# A nanobody loop against a DUF3990 protein

Let's begin with a glutamate. It sits in a helix on our target, a DUF3990 domain-containing protein from Bacteroidales, and brings a negative charge to the edge of a largely hydrophobic patch.

The target sequence: MIRLYHGSNMAIEQIDLSRSKRGKDFGQGFYLNANPDQAMEMAIRTARFMNEGQPPLSCFDFDETKADKARLHIKVFTDYSEEWAEFVVMNRKNASDIPAHSYDIVIGPIADDTVGVQIRRYMMGYLSAAALVEELKFKGNHAVQYFFGTHRAIEILKHIEL

The starting nanobody, numbered sequentially along its chain: EVQLLESGGGLVQAGDSLRLSCAASGRTSSIQAYGWFRQAPGKEREFVAAIRTDDGSTYYADSVKGRFTISRDNAKNTVYLQMNSLKPEDTAIYYCAANTNPGILSALIKGAYDYWGQGTQVTVSS

Modelled complex:
Amino acid sequence: MIRLYHGSNMAIEQIDLSRSKRGKDFGQGFYLNANPDQAMEMAIRTARFMNEGQPPLSCFDFDETKADKARLHIKVFTDYSEEWAEFVVMNRKNASDIPAHSYDIVIGPIADDTVGVQIRRYMMGYLSAAALVEELKFKGNHAVQYFFGTHRAIEILKHIEL
Amino acid sequence: EVQLLESGGGLVQAGDSLRLSCAASGRTSSIQAYGWFRQAPGKEREFVAAIRTDDGSTYYADSVKGRFTISRDNAKNTVYLQMNSLKPEDTAIYYCAANTNPGILSALIKGAYDYWGQGTQVTVSS
């Protein structure tokens, strides 16, 4: 079991997949981070919403064994790769409400601002896939994101009161 | 802090065996998994094998399954990679890594590893 965090400008009472934005790295869905410092940093940036000055940090337990027993489709990217880059590009280009993939859960490296710039250059034809991956492995922060894209995936998460 | 030091690399012939060692020191009690990764010339660093510290569960990349064995000596804080039936495509720099992040799948993810050794060269001639 792994503890995952969501930092935002609002405390999360219930996860609503219909409110998530399109064109994100792994698609429209709910994104969590195993690093509480990175999640807290995001929450602090949006903490103006909180009356007490405490950032809204939501905490969830993810039972990987339960997800496997439920036969959820889980994609794990072990690192930045051409496959990862093509997957991210596919999802970022998807302007429709129809998911570009059928995974319930996707786990892999994050596309932060630095990585996002290189991905955009690749999409515009300025970098080959191999060159992009080389740049990402050199410059990437190696943070990991957990994507939950279906109601079945959300049902595995247990909200934890802090 | 955790420090990792690999040893045991070298030049061998195809079909030979080689054992890599990784000595861990420092605050090792927080480590949830040890892993071996490798980087061949001109290629991405890739997952090879991992072992969890809580139950000793092991994981292998498909390319090495049945040939490589990861193991751990808790008393010596040492992780081993026994490499049998070596092939020229196994030629790479091999890195030991340690992961303090919880979760089963985190053992497979390079980005979940907090500490890295300097690497040891393995060269397999045909």
């Amino acid at each position: 079991m792994i503890r995952l965090y969501h930092g935002s400008n609002m405390a999360i009472e219930q996860i609503d997949l219909s409110r998530s934005k399109r064109g994100k790295d792994f698609g429209q869905g709910f994104y969590l981070n195993a690093n509480p410092d990175q999640a807290m940093e995001m929450a602090i940036r949006t903490a103006r919403f909180m009356n007490e000055g405490q950032p809204p940090l939501s905490c969830f337990d993810f039972d990987e064994t339960k997800a496997d027993k439920a036969r959820l489709h889980i994609k794990v990217f072990t690192d930045y790769s051409e496959e990862w880059a093509e997957f991210v590009v596919m999802n970022r280009k998807n302007a429709s409400d129809i998911p570009a993939h059928s995974y319930d859960i996707v786990i892999g490296p994050i596309a932060d601002d630095t990585v996002g710039v290189q991905i955009r250059r690749y999409m515009m034809g300025y970098l080959s896939a191999a060159a992009l991956v080389e740049e990402l492995k050199f410059k990437g922060n190696h943070a990991v994101q957990y994507f939950f894209g279906t109601h079945r995936a959300i049902e595995i998460l247990k909200h934890i009161e802090l | 802090e955790v420090q990792l030091l690999e040893s045991g690399g070298g030049l061998v012939q195809a079909g030979d065996s080689l054992r890599l060692s990784c000595a861990a020191s420092g605050r090792t009690s927080s480590i949830q998994a040890y892993g071996w990764f490798r980087q061949a010339p001109g290629k991405e660093r890739e997952f090879v094998a991992a072992i969890r510290t809580d139950d000793g569960s092991t994981y292998y990349a498909d390319s090495v399954k049945g040939r490589f064995t990861i193991s751990r000596d808790n008393a010596k804080n040492t992780v081993y990679l026994q490499m049998n039936s070596l092939k020229p495509e196994d030629t790479a720099i091999y890195y030991c890594a340690a992961n303090t992040n919880p979760g089963i799948l985190s053992a497979l993810i390079k980005g979940a590893y907090d500490y890295w050794g300097q690497g040891t060269q393995v060269t397999v001639s045909s």

All the structures here are modeled, so take every effect on binding as a prediction, not a measurement.

That glutamate is the target's Glu64, and it hydrogen-bonds to the backbone of Ile104 and Leu105 in the binder's CDR3 loop. Further along, the binder's Ile109 rests on the target's Val76, Ile107 and Val144. Every edit we'll see falls in this loop.

## The hydrophobic patch and its edges

Our first design changes Leu105 to Phe and Gly111 to Ile. The leucine lies against the target's Glu64, Val76 and Ile107, while the glycine only grazes its His142 and Val144. Together, the substitutions are predicted to enhance affinity greatly.

Phe105 keeps the leucine's contacts and reaches the target's Phe62 and Ile74. Ile111 settles against the target's Tyr80, Pro109, His142 and Val144. The pose shifts too, bringing the binder's Ile109 onto the target's Thr78. Burying more hydrophobic surface probably helps, though we can't divide the credit. Both edits carry forward.

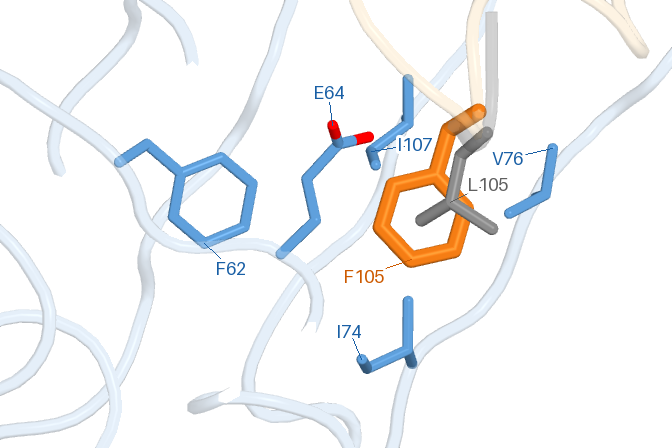
Leu105 to Phe, with the old side chain gray, the new one orange, and the target's Phe62, Glu64, Ile74, Val76 and Ile107 blue. In every panel, a dashed line is a polar contact in that particular model; the text goes by what most predictions agree on, which may be fewer bonds.

Now we change Phe105 to Tyr and Ile111 to Pro, at the residues covering the target's Phe62 and Val144, respectively. Predicted binding after these edits is worse than that of the best design so far.

Tyr105 loses the target's Phe62, and Pro111 gives up its Val144 while picking up Asp79. The binder's Asn101 also gains a hydrogen bond to the backbone of the target's Ala34. Lost hydrophobic contact may be the cost, but this design alone can't tell us which edit matters.

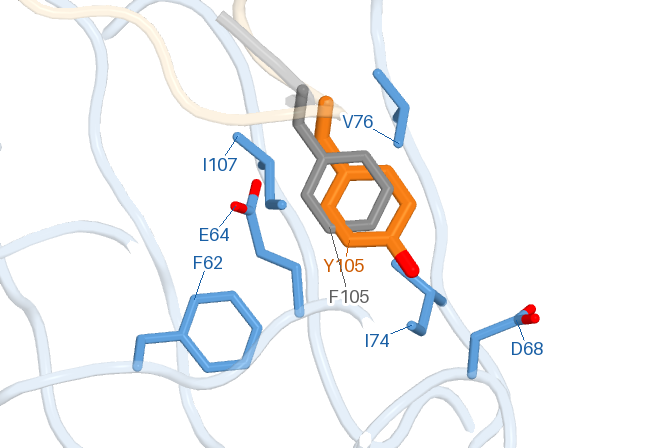
Phe105 to Tyr, near the target's Phe62, Glu64, Ile74, Val76 and Ile107.

Next come Gly103 to Tyr and Ser106 to Phe. The glycine just brushes the target's Ile2 and Glu64, and the serine its Tyr146. This variant is expected to associate far less readily than the best design so far.

The model can't place it reliably, so we have no new contacts to read. Either ring, or both, might crowd the loop.

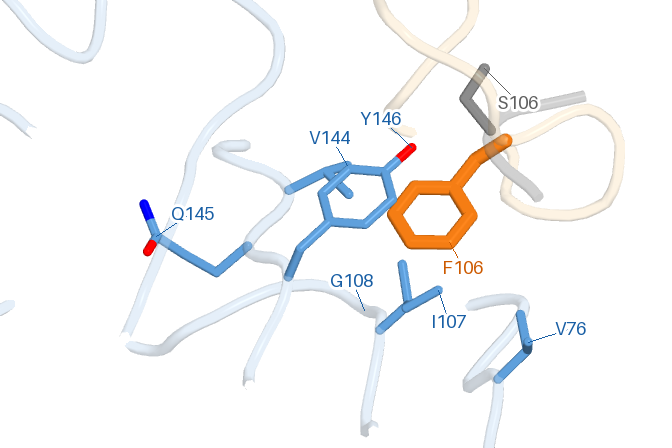
Ser106 to Phe, with the variant laid onto the earlier design's pose, near the target's Val76, Ile107, Val144 and Tyr146.

Take Ile109 to Leu. The isoleucine touches the target's Val76, Thr78, Ile107 and Val144. For this variant, the interface is predicted to bind much worse.

No dependable pose emerges. Leucine is the same size but branches one carbon further from the backbone, so I infer that shape matters here as well as hydrophobicity.

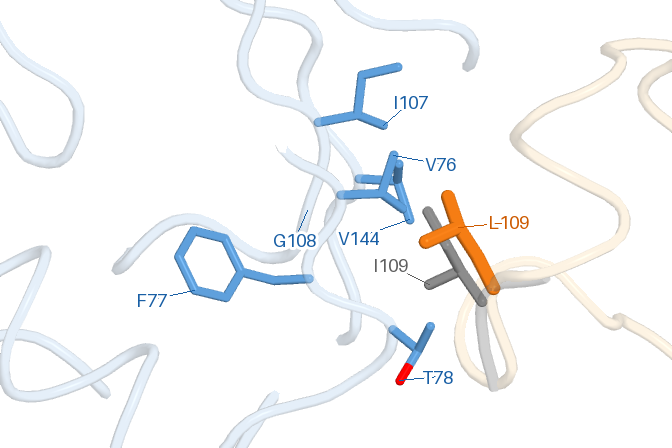
Ile109 to Leu, among the target's Val76, Thr78, Ile107 and Val144.

Here is Phe105 to Tyr on its own. The phenylalanine spans the target's Phe62, Glu64, Ile74, Val76 and Ile107. The variant roughly keeps its predicted affinity.

Tyrosine makes the same contacts, backbone hydrogen bond included, so its hydroxyl seems to be tolerated. That points to Pro111 as the likelier problem in the earlier pair. We keep Phe105.

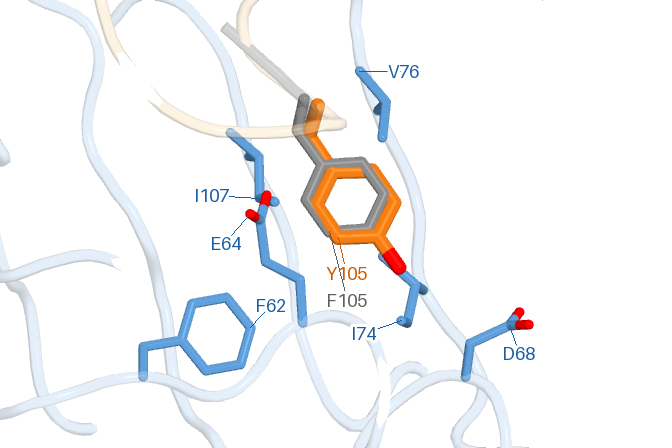
Phe105 to Tyr, beside the target's Phe62, Glu64, Asp68, Ile74, Val76 and Ile107.

## Around the target's Val144 and Tyr146

We turn to Ala112 to Leu, where the alanine scarcely reaches the target's Val144. Evaluated for its effect on binding, the edit gets a favorable prediction.

Leu112 now sits firmly against that valine, alongside the binder's Ile109 and Ile111. The longer side chain presumably shields more hydrophobic surface from water. This becomes the best design so far.

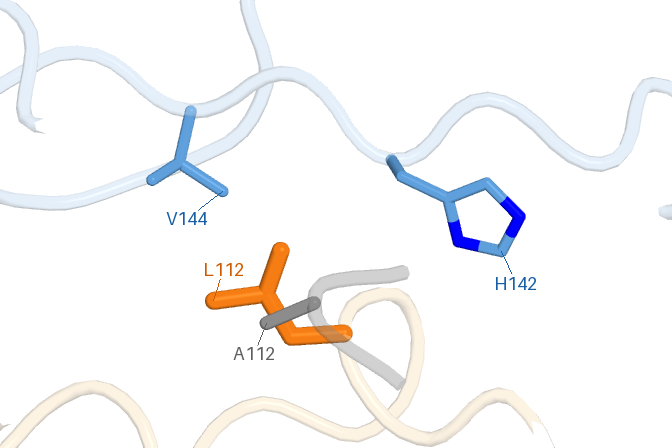
Ala112 to Leu, next to the target's His142 and Val144.

Then comes Ser106 to Ala, at a residue only lightly touching the target's Tyr146. The substitution is about neutral for predicted affinity.

Alanine makes the same faint contact, which suggests that the serine's hydroxyl contributes little. Elsewhere, the binder's Lys110 comes close to the like charge of the target's Lys137. Ser106 stays.

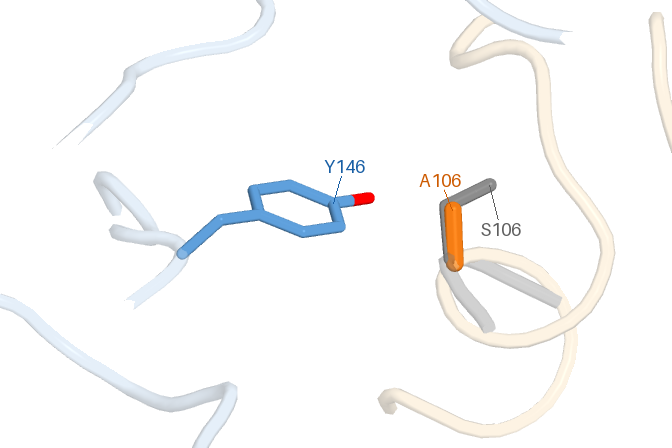
Ser106 to Ala, beside the target's Tyr146.

## The loop's flanks, from Glu64 to Asp79 on the target

Consider Lys110 to His. The lysine forms a salt bridge with the target's Asp79, and its backbone hydrogen-bonds to the backbone of the target's Thr78. Modeled binding after the edit is on par with that of the best design so far.

His110 keeps the backbone bond and leans on Thr78, which the binder's Ile109 now leaves. The salt bridge disappears, so it may be worth little, as is common for charge pairs exposed to water. We stay with lysine.

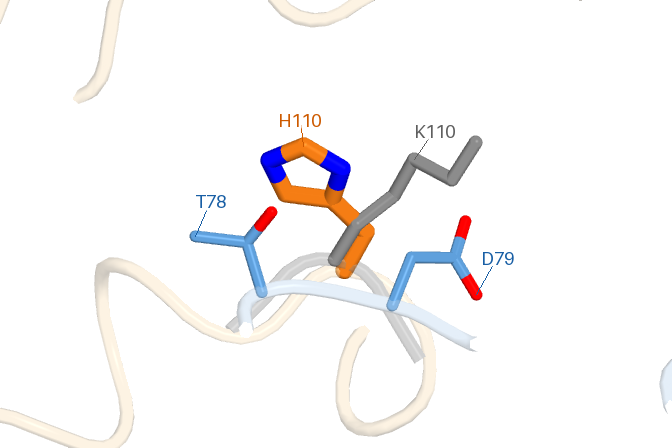
Lys110 to His, by the target's Thr78 and Asp79.

On the other flank, we have Gly103 to Pro. The glycine makes only glancing contact with the target's Ile2 and Glu64. The proline variant is predicted to associate much less readily than the best design so far.

Its position on the target is uncertain. Glycine can adopt backbone angles that other residues, especially proline, resist, and the loop may need that freedom just before it meets Glu64.

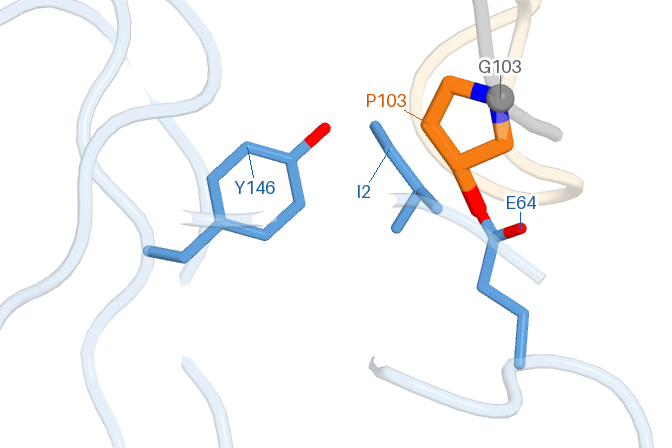
Gly103 to Pro, near the target's Ile2, Glu64 and Tyr146.

What about Lys110 to Glu, which reverses the charge paired with the target's Asp79? For this variant, the modeled interface binds worse.

The backbone bond to the target's Thr78 survives, but Glu110 puts a negative charge beside Asp79. Since histidine drops the salt bridge at no clear cost, repulsion is the likelier explanation.

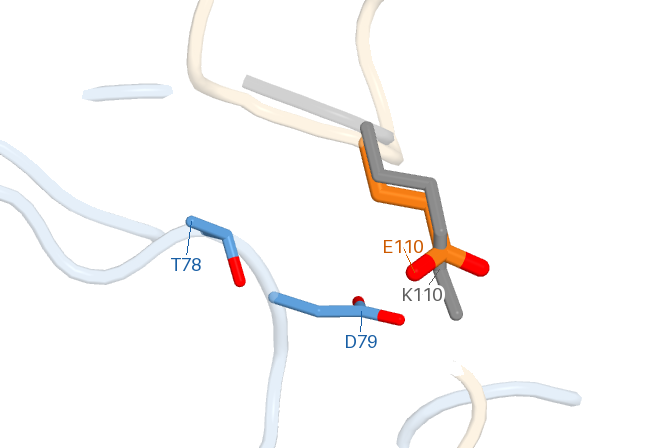
Lys110 to Glu, by the target's Thr78 and Asp79.

The next edit is Gly103 to Phe, again where the loop skims the target's Ile2 and Glu64. The variant loses a great deal of predicted affinity.

We get no trustworthy pose. Phenylalanine is less rigid than proline but much bulkier, so a lack of room could add to any backbone strain. A light contact need not mean there is space to fill.

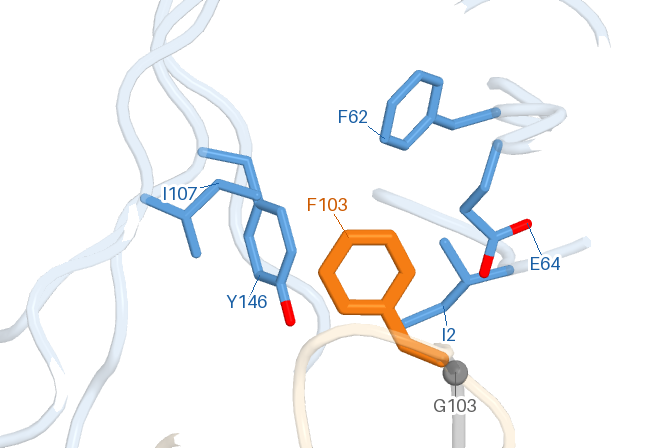
Gly103 to Phe, near the target's Ile2, Phe62, Glu64, Ile107 and Tyr146.

Now take Ser106 to Val, at the fringe of the target's Tyr146. Here the computed verdict on binding is unfavorable.

Valine still only grazes the tyrosine, so the contacts don't explain the result. Given that alanine is tolerated, branching next to the backbone may disturb the loop's shape.

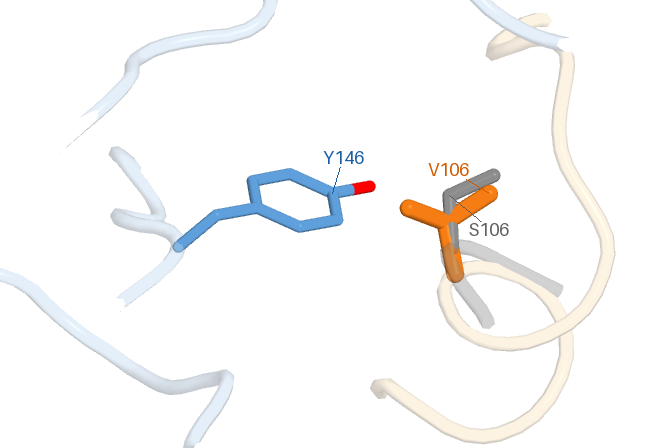
Ser106 to Val, beside the target's Tyr146.

Gly103 to Arg puts a positive charge where glycine brushes the target's Ile2 and Glu64. The substitution is predicted to reduce affinity sharply.

You might picture a salt bridge to Glu64, but the model finds no convincing placement for the binder. With proline, phenylalanine and arginine faring alike, the common cause seems to be the loss of glycine itself.

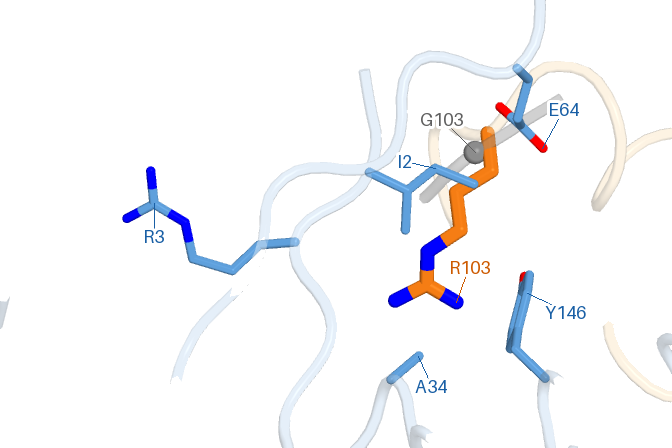
Gly103 to Arg, near the target's Ile2, Arg3, Glu64 and Tyr146.

This design combines Gly103 to Pro, beside the target's Ile2 and Glu64, with Lys110 to His, at the salt bridge to its Asp79. Predicted binding is far worse than that of the best design so far.

The pose is again unresolved. Separately, the histidine is about neutral and the proline very costly, so the proline probably accounts for this.

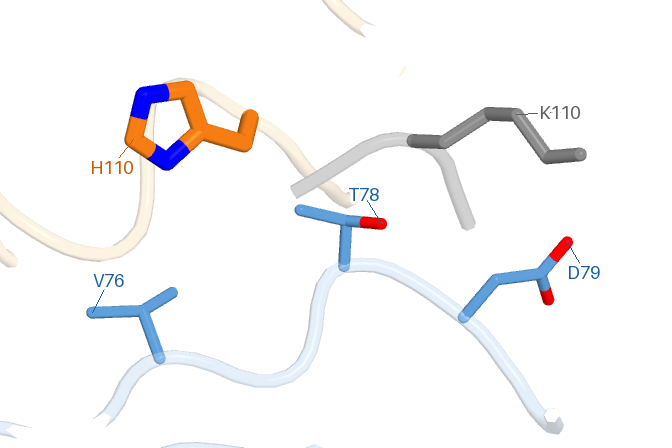
Lys110 to His, with the variant laid onto the earlier design's pose, near the target's Val76, Thr78 and Asp79.

Now Lys110 to Ala trims away most of the side chain that pairs with the target's Asp79. The variant is expected to associate more readily than the best design so far.

Ala110 retains the backbone bond to the target's Thr78 and still touches Asp79, without a salt bridge. Meanwhile, Glu44 in the binder's framework meets the target's Ser81 and hydrogen-bonds to the backbone of its Glu82, despite the like charges. A small, neutral side chain may let the framework settle against the target in a way the larger ones don't. We carry Ala110 forward.

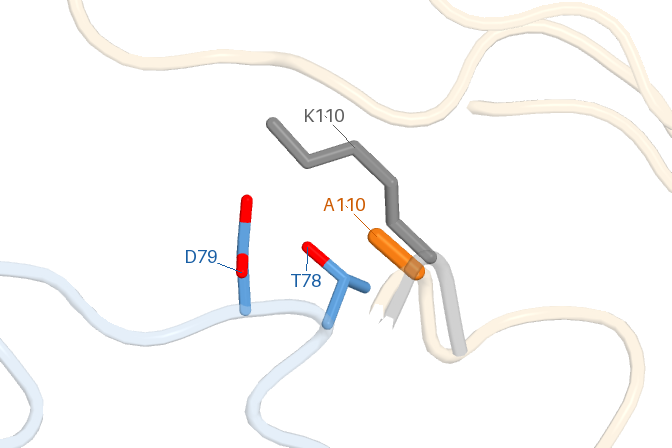
Lys110 to Ala, by the target's Thr78 and Asp79.

We pair Gly103 to Thr with Phe105 to Tyr. The glycine skims the target's Ile2 and Glu64, and the phenylalanine covers the patch from its Phe62 to its Ile107. For this variant, the interface is predicted to bind far worse.

Yet Thr103 rests on the target's Ile2 and hydrogen-bonds to Glu64, while Tyr105 keeps the ring's contacts. The contacts don't account for the drop. Tyrosine alone was about neutral earlier, so I suspect the cost of replacing glycine outweighs the new bond.

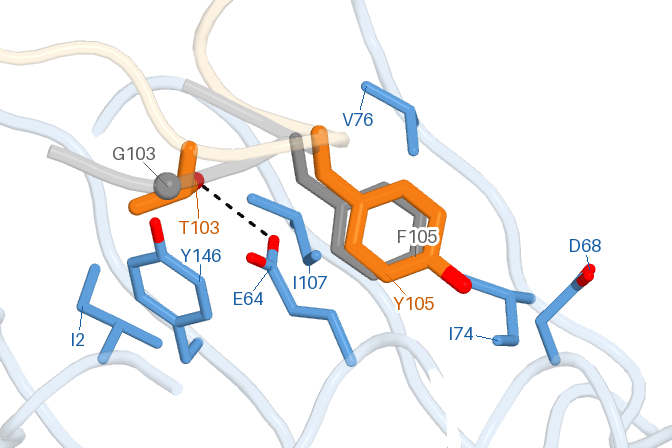
Gly103 to Thr and Phe105 to Tyr, near the target's Ile2, Glu64, Ile74, Val76, Ile107 and Tyr146.

## The whole interface

The best design overall carries Leu105 to Phe, Lys110 to Ala, Gly111 to Ile and Ala112 to Leu. Its predicted binding is far better than the starting nanobody's, and its interface is modeled with confidence.

Its sequence: EVQLLESGGGLVQAGDSLRLSCAASGRTSSIQAYGWFRQAPGKEREFVAAIRTDDGSTYYADSVKGRFTISRDNAKNTVYLQMNSLKPEDTAIYYCAANTNPGIFSALIAILYDYWGQGTQVTVSS

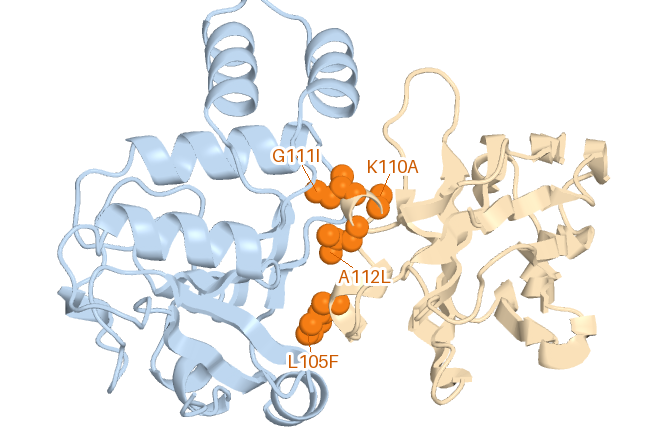
The final complex, with the target pale blue, the binder pale orange, and side chains that differ from the start as orange spheres.

So what does this target want? The predictions favor a hydrophobic CDR3 anchored through its backbone, with binder positions 104 and 105 bonded to the target's Glu64, and position 110 to its Thr78. The framework adds support: Gln39 hydrogen-bonds to the target's Lys137, Arg45 forms a salt bridge with its Asp79, and Phe47 rests on its Thr78.

On the binder, they favor an aromatic ring at 105, isoleucine at 109, and sizable aliphatic side chains at 111 and 112 around the target's Val144, although the gains from 105 and 111 are only seen together. They also favor keeping some positions small: glycine at 103, serine or alanine at 106, and alanine at 110.

They argue against every replacement tried for Gly103, valine at 106, leucine at 109, a negative charge at 110 and, less directly, proline at 111.